# Editing a minibinder against a LuxR-related regulator

The target is a LuxR C-terminal-related transcriptional regulator from Bacillaceae.

Target sequence: MKTFHDIENALRDYNWMVKEIQRLREELGIVNVSMTAKYGIESTLPKGNGTSNPVENEVISRERKQKTLNKFEKKVKFIEEHSVCIEDDRELTVLNCMLDGMSIVSISQHMGFSERKVYSIKDEIVNKMKKNAGNAEFAGIAG

Starting minibinder: PSLKEILEALEEAIREFVKWYAEEKPDEKEIRKAAKKILELAHKLGLSALDLMALTFDVGRKVDVRAGKDGAKIFVELYKEKYE

Predicted structure:
């Protein structure tokens, strides 16, 4: 279950996480055909899977990278799946700007709003995503 | 035809749909007709309805965020209707 702060942080970090997902996949030798990178065919490991001491360090490093990749993919997927609940034009514009990696200050200048107004719109987006996720979880269980 | 080629065709079809949808404001019959290729490509890739929704929004928002959002919801509904 995502809290308000979890969703807020995921929106702020979305653009950076998408870039980091791409970098981590390249390092792990994963080839995926879907936008979320978890739905396609995975390639073999980029290097051999020997068990010497240098290989043990690489295995641990790979496991850490895979765990990080899975965490970011889950957060990115959450944002993408719940963005479609946003109906208001101003909210959609702010959302799109955030997904492109714009700061609140840059968004305020772009839209001609005060920073306070942009923060208010962002808070509403987060609240709507949180509500939509709660509804989707309940509907899926009832299903 | 590789899965990569099918995905590229799907992404291009989504961009074309979203641009057309935003510019022409089509009716339901026109939308269903235009969506057919997208649904078929998504099905070939084995996408879930949620995957198609996420892909359509992510690709479409860069063309027109409202049309991308609308398209994502439309494709989920039509995809479920046809295949689920």
């Amino acid at each position: 279950m995502k809290t308000f702060h979890d969703i807020e942080n995921a929106l702020r970090d979305y653009n950076w996480m998408v870039k980091e997902i791409q970098r981590l996949r390249e390092e792990l030798g994963i080839v995926n055909v879907s936008m979320t990178a978890k739905y396609g065919i995975e390639s073999t490991l980029p290097k051999g899977n020997g068990t010497s001491n240098p290989v043990e360090n690489e295995v641990i490093s790979r496991e850490r990278k895979q765990k990080t990749l899975n965490k970011f993919e889950k957060k990115v997927k959450f944002i993408e799946e719940h963005s479609v609940c946003i109906e208001d034009d101003r909210e959609l514009t702010v959302l799109n700007c955030m997904l492109d990696g714009m700061s609140i200050v840059s968004i305020s200048q772009h839209m001609g709003f005060s920073e306070r107004k942009v923060y208010s719109i962002k808070d509403e987006i987060v609240n709507k995503m949180k509500k939509n996720a709660g509804n989707a979880e309940f509907a899926g269980i009832a299903g | 035809p590789s899965l990569k080629e099918i995905l590229e065709a799907l992404e291009e079809a989504i961009r074309e749909f979203v641009k057309w949808y935003a510019e022409e404001k089509p009716d339901e019959k026109e939308i269903r007709k235009a969506a057919k290729k997208i649904l078929e490509l998504a099905h070939k890739l084995g996408l879930s309805a949620l995957d198609l929704m996420a892909l359509t929004f992510d690709v479409g928002r860069k063309v027109d965020v409202r049309a991308g959002k609308d398209g994502a919801k439309i494709f989920v509904e039509l995809y479920k209707e046809k295949y689920e």

All structures and outcomes here are predictions from a structural model, and none has been measured.

## 1. V65P

The binder's V65, in helix 4, rests against the target's L92 and N96. With proline there, the design scores far below the starting sequence, which remains the incumbent. The model can no longer place the binder reliably. Proline lacks the amide hydrogen a helix needs, so the damage may come from distorting helix 4 as much as from losing the valine.

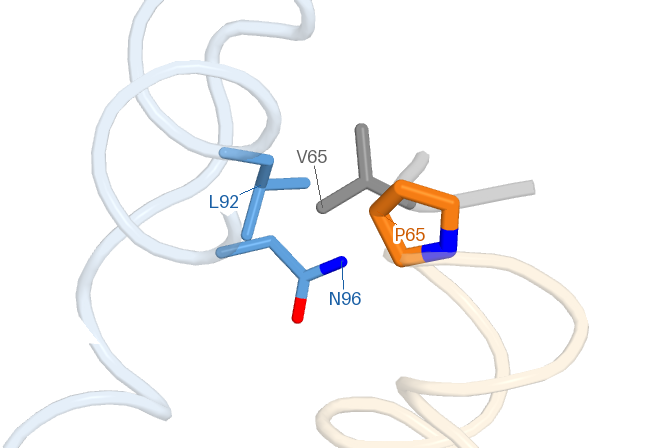
V65P near target L92 and N96, with the old side chain in gray, the new one in orange and target residues in blue. Only one of the repeated predictions is pictured each time, with dashes for its possible hydrogen bonds; the description keeps to bonds found in a majority of the models.

## 2. F57K

F57, in binder helix 3, lies against the target's S83, V84 and L99. Lysine brings a large predicted loss and is discarded. No dependable binding mode emerges, probably because a thin, charged chain cannot cover this largely nonpolar patch as the ring does.

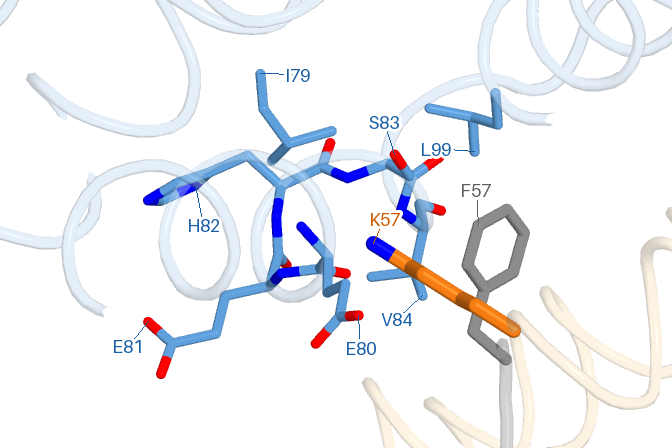
F57K overlaid on the incumbent's pose, with target residues I79 to V84 and L99.

## 3. R66M

In binder helix 4, R66 forms a salt bridge with target D89, hydrogen-bonds to the backbone of E87 and leans on L92. Methionine is expected to hurt badly, so arginine stays. The variant has no convincing docked position. Methionine could in principle still reach L92, which suggests that the charged tip is what matters beside this acidic stretch.

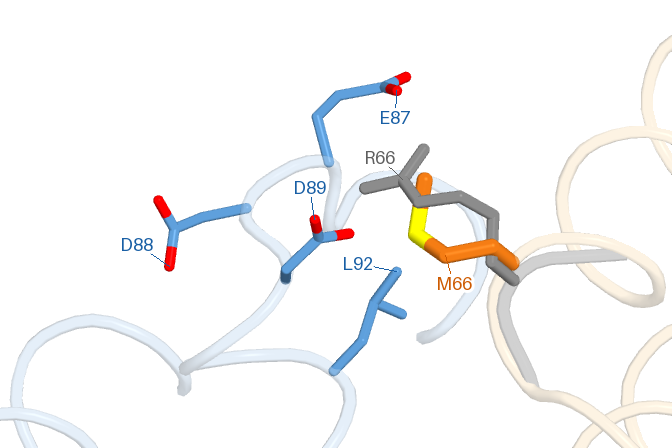
R66M overlaid on the incumbent's pose, with target E87, D88, D89 and L92.

## 4. F57I

Isoleucine now replaces the binder's phenylalanine over target S83, V84 and L99. This variant underperforms severely in silico and is dropped. Its placement is again uncertain, so hydrophobicity alone seems insufficient. Taken with the lysine result, this points to a need for the ring's size and flat shape.

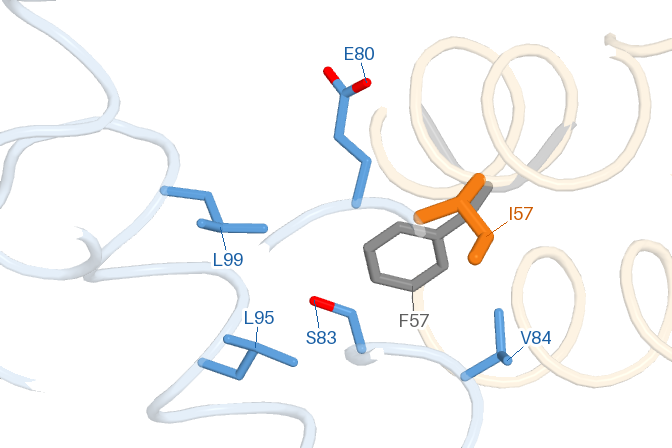
F57I overlaid on the incumbent's pose, with target E80, S83, V84, L95 and L99.

## 5. K69R

K69, in binder helix 4, touches the target's V84, I86, E87 and L92 and pairs with the charge of E87. Arginine gives a predicted gain, and this design becomes the incumbent.

R69 keeps the salt bridge and the packing on V84, E87 and L92, while adding hydrogen bonds to the backbone of V84 and I86. The guanidinium group can donate to neighboring carbonyls at once, which is the likely advantage. Elsewhere, binder R66 leaves L92, K73 loses its salt bridge to E87, and D70 no longer sits unfavorably close to that glutamate.

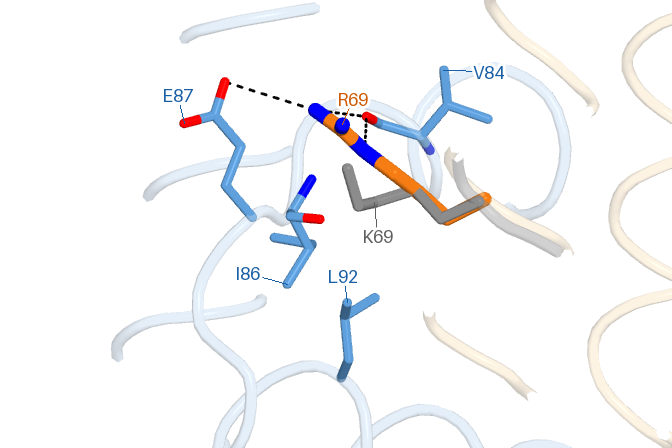
K69R with target V84, I86, E87 and L92.

## 6. R61I

The binder's R61, in helix 3, hydrogen-bonds to target N96, packs along N96 and L99, and makes a salt bridge with D100. The isoleucine variant scores well below the incumbent, a large drop, and is set aside. The model finds no trustworthy complex. Presumably a short nonpolar side chain can replace neither arginine's reach nor its polar interactions.

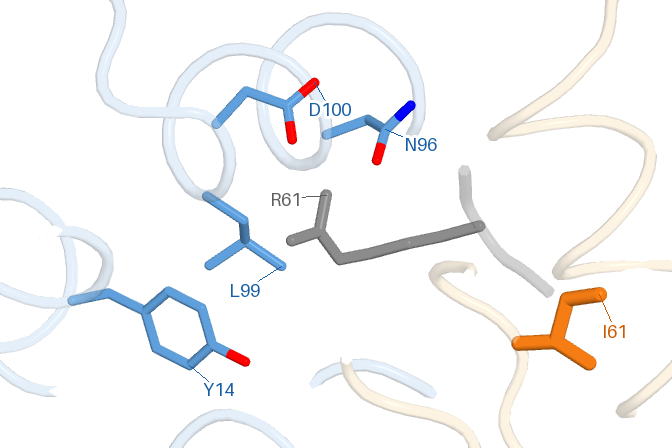
R61I overlaid on the incumbent's pose, with target Y14, N96, L99 and D100.

## 7. K19E

K19, in binder helix 1, has no consistent contact with the target. Reversing its charge leaves the prediction essentially level, and the edit is not kept.

E19 also stays clear of the target, which probably explains the indifference. Some peripheral contacts rearrange: binder D51 meets target Y39, L7 and E11 leave S34, and D58 leaves T36.

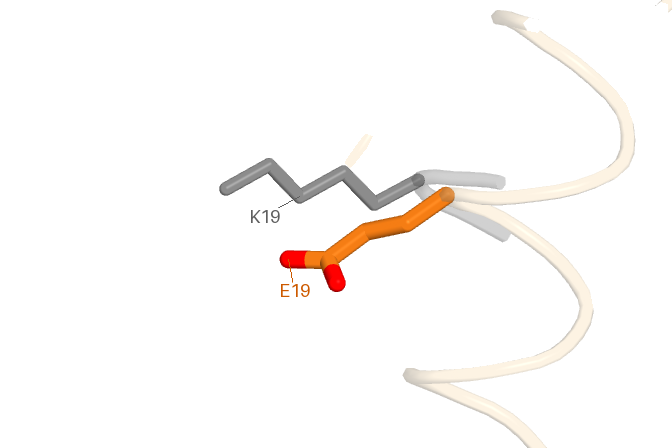
K19E, with no target residue close enough to be drawn.

## 8. K4E

Near the start of binder helix 1, K4 likewise lacks a regular partner on the target. Glutamate is expected neither to help nor to hurt, and the incumbent stands. E4 only grazes target N32, apparently too little to matter. The contacts of binder L7 with S34 and D58 with T36 again disappear at no evident cost.

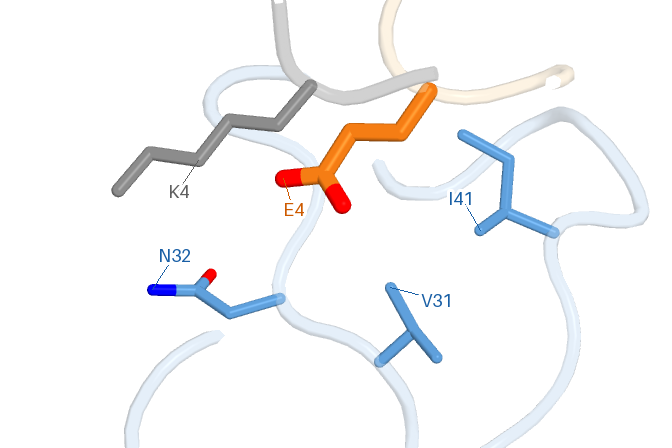
K4E with target V31, N32 and I41.

## 9. R66Y

In the incumbent, binder R66 holds target D89 by a salt bridge and the E87 backbone by a hydrogen bond. Putting tyrosine here produces a steep predicted loss, and the edit is rejected. No well-defined complex results. Tyrosine can donate a hydrogen bond but, like methionine, is neutral, strengthening the case that this site needs a positive charge.

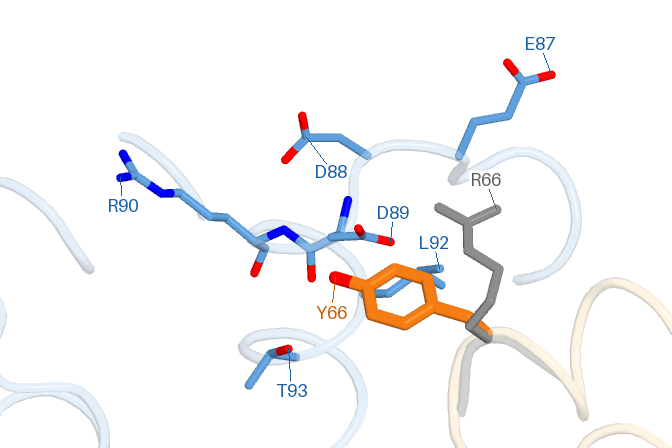
R66Y overlaid on the incumbent's pose, with target E87, D88, D89, R90, L92 and T93.

## 10. D58R

D58, in binder helix 3, hydrogen-bonds to target Y14 and touches T36, but also sits close to the negative charge of E80. The arginine variant outperforms the incumbent in silico and replaces it, carrying K69R along.

R58 lies against E80 and forms a salt bridge with it. Turning repulsion into attraction seems to be worth more than the lost contacts with Y14 and T36. Binder R66 also returns to target L92, while L7 and E11 let go of S34.

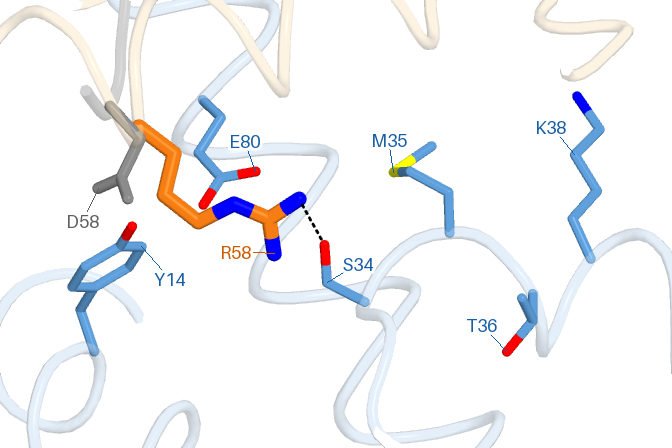
D58R with target Y14, S34, M35, T36, K38 and E80.

## 11. G46Q

G46, in the binder loop between helices 2 and 3, hydrogen-bonds through its backbone to target Y39. With glutamine, the design scores about even with the incumbent, so glycine is retained. Q46 loses that bond and merely brushes target K38, suggesting that the bond contributes little.

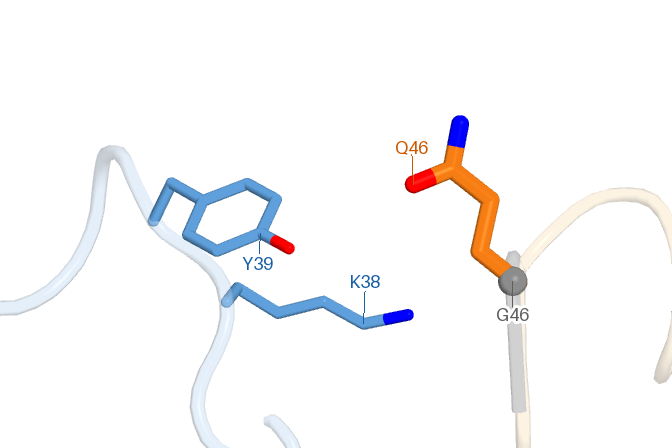
G46Q with target K38 and Y39.

## 12. R66K

Binder R66 now engages target D89, L92 and the backbone of E87. Lysine yields no clear predicted gain or loss and is not adopted.

K66 preserves the D89 salt bridge and the L92 packing, but not the backbone bond. The binder shifts: R69 picks up a hydrogen bond to the E87 backbone while losing its packing on that residue, and K73 takes over from R69 at the V84 backbone. Since lysine is tolerated where methionine and tyrosine are not, positive charge looks like the essential feature.

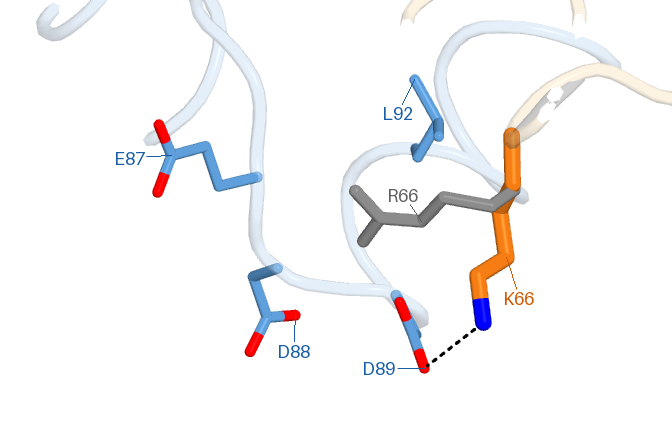
R66K with target E87, D88, D89 and L92.

## 13. R69N

The binder's R69 bonds to the backbone of target V84 and I86, packs on V84, E87 and L92, and pairs with the E87 carboxylate. Asparagine is expected to hurt, and the incumbent keeps its arginine.

N69 still touches V84 and bonds to the I86 backbone, but the other interactions go. Binder R66 now pairs with E87, K73 bonds to the V84 backbone and L47 meets V33, yet these do not make up the difference. Arginine probably does best because it combines lysine's length and charge with more hydrogen-bond donors.

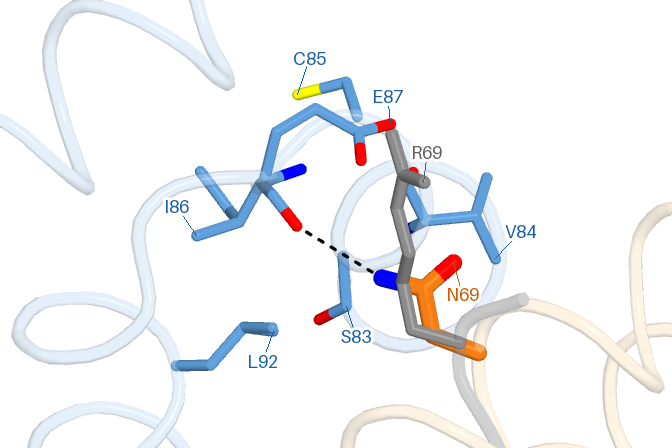
R69N with target residues S83 to E87 and L92.

## 14. L55S

L55, in binder helix 3, makes only glancing contact with target S34. Serine performs much like the incumbent in silico and is not carried forward. S55 is just as marginal, skimming target M35, so the leucine's bulk seems to add little to the interface.

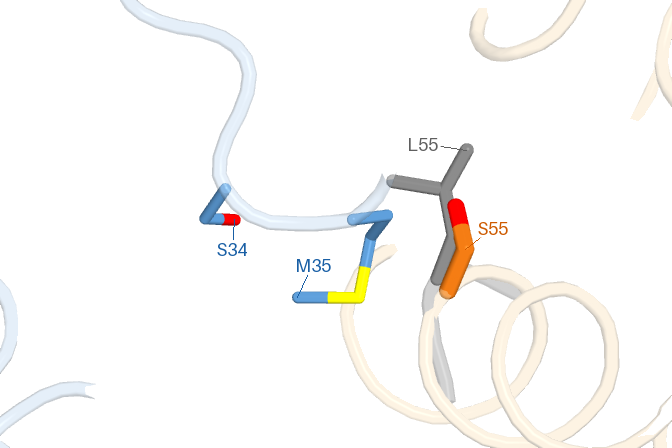
L55S with target S34 and M35.

## 15. R61E

Binder R61 packs on target N96 and L99, hydrogen-bonds to N96 and the L99 backbone, and pairs with D100. The predicted loss from glutamate is large, and arginine remains. The binder has no credible placement. Like isoleucine, glutamate removes the long, positive hydrogen-bond donor, and it probably adds repulsion from D100.

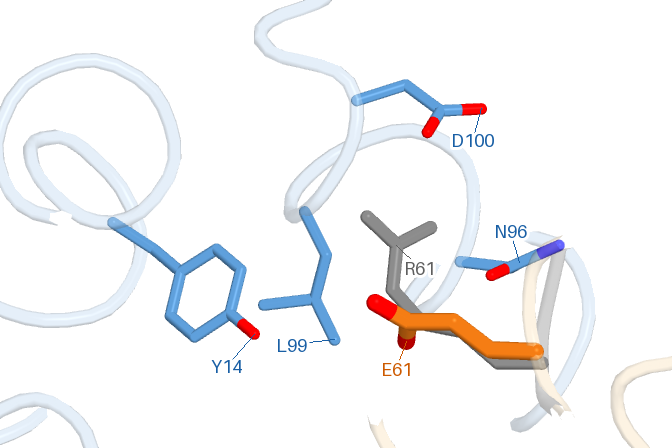
R61E overlaid on the incumbent's pose, with target Y14, N96, L99 and D100.

## 16. K4E

This edit returns on the incumbent that carries D58R, where binder K4 still has no persistent target contact. The variant scores neither appreciably above nor below it, and lysine stays. E4 now rests on target V33, but a contact at this edge appears to count for little.

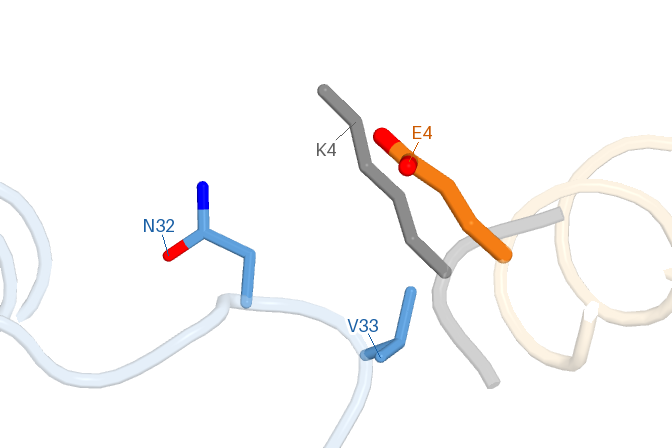
K4E with target N32 and V33.

## 17. L45F

L45, in binder helix 2, uses its backbone to hydrogen-bond to target Y39. Phenylalanine makes no real predicted difference and is left out. F45 lacks that bond and scarcely reaches target V33. As with G46Q, the link to Y39 appears dispensable.

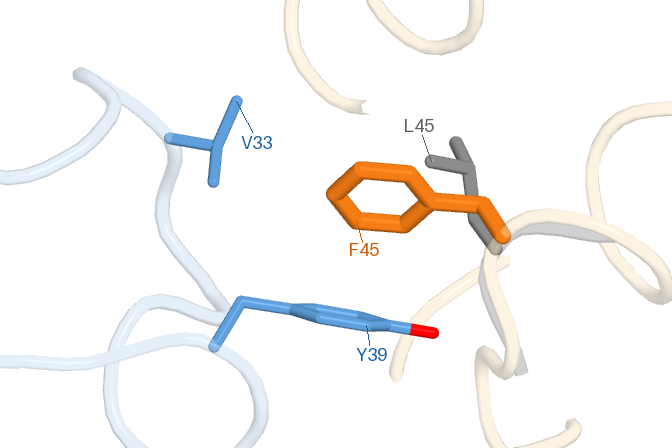
L45F with target V33 and Y39.

## What the target wants

The best design is D58R/K69R. It scores far above the start, and its interface is modelled with confidence.

Final sequence: PSLKEILEALEEAIREFVKWYAEEKPDEKEIRKAAKKILELAHKLGLSALDLMALTFRVGRKVDVRAGRDGAKIFVELYKEKYE

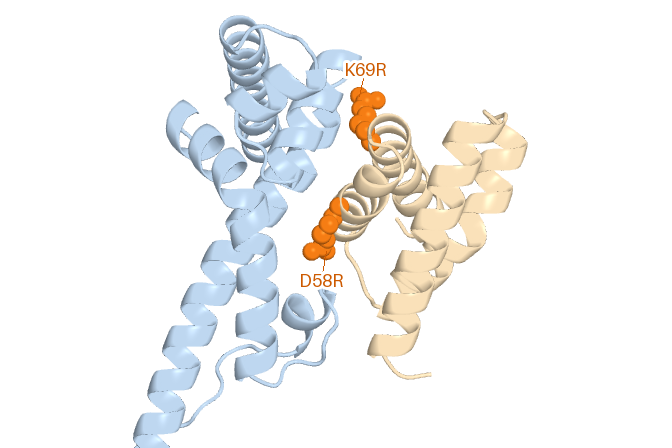
The final complex, with the target in pale blue, the binder in pale orange and the side chains changed from the start as orange spheres.

The predictions favor a binder whose helices 3 and 4 offer a nonpolar core flanked by positive charges. In the core, binder F57 covers target S83, V84 and L99, and neither lysine nor isoleucine can stand in for its ring. Binder V65 sits on L92 and N96, where an intact helix seems necessary, although only proline was tried. Binder M53 also packs on E81 and V84 but was not varied.

Around that core, the model prefers basic side chains facing the target's acids: R58 for E80, R61 for D100, arginine or lysine at 66 for D89, and R69 for E87. At binder positions 61 and 69, arginine's length and its hydrogen bonds to the target backbone appear especially useful.

The predictions argue against acidic residues at binder positions 58 and 61, neutral replacements at 61, 66 and 69, and proline at 65. The edits tried at the peripheral positions 4, 19, 45, 46 and 55 are expected to change little.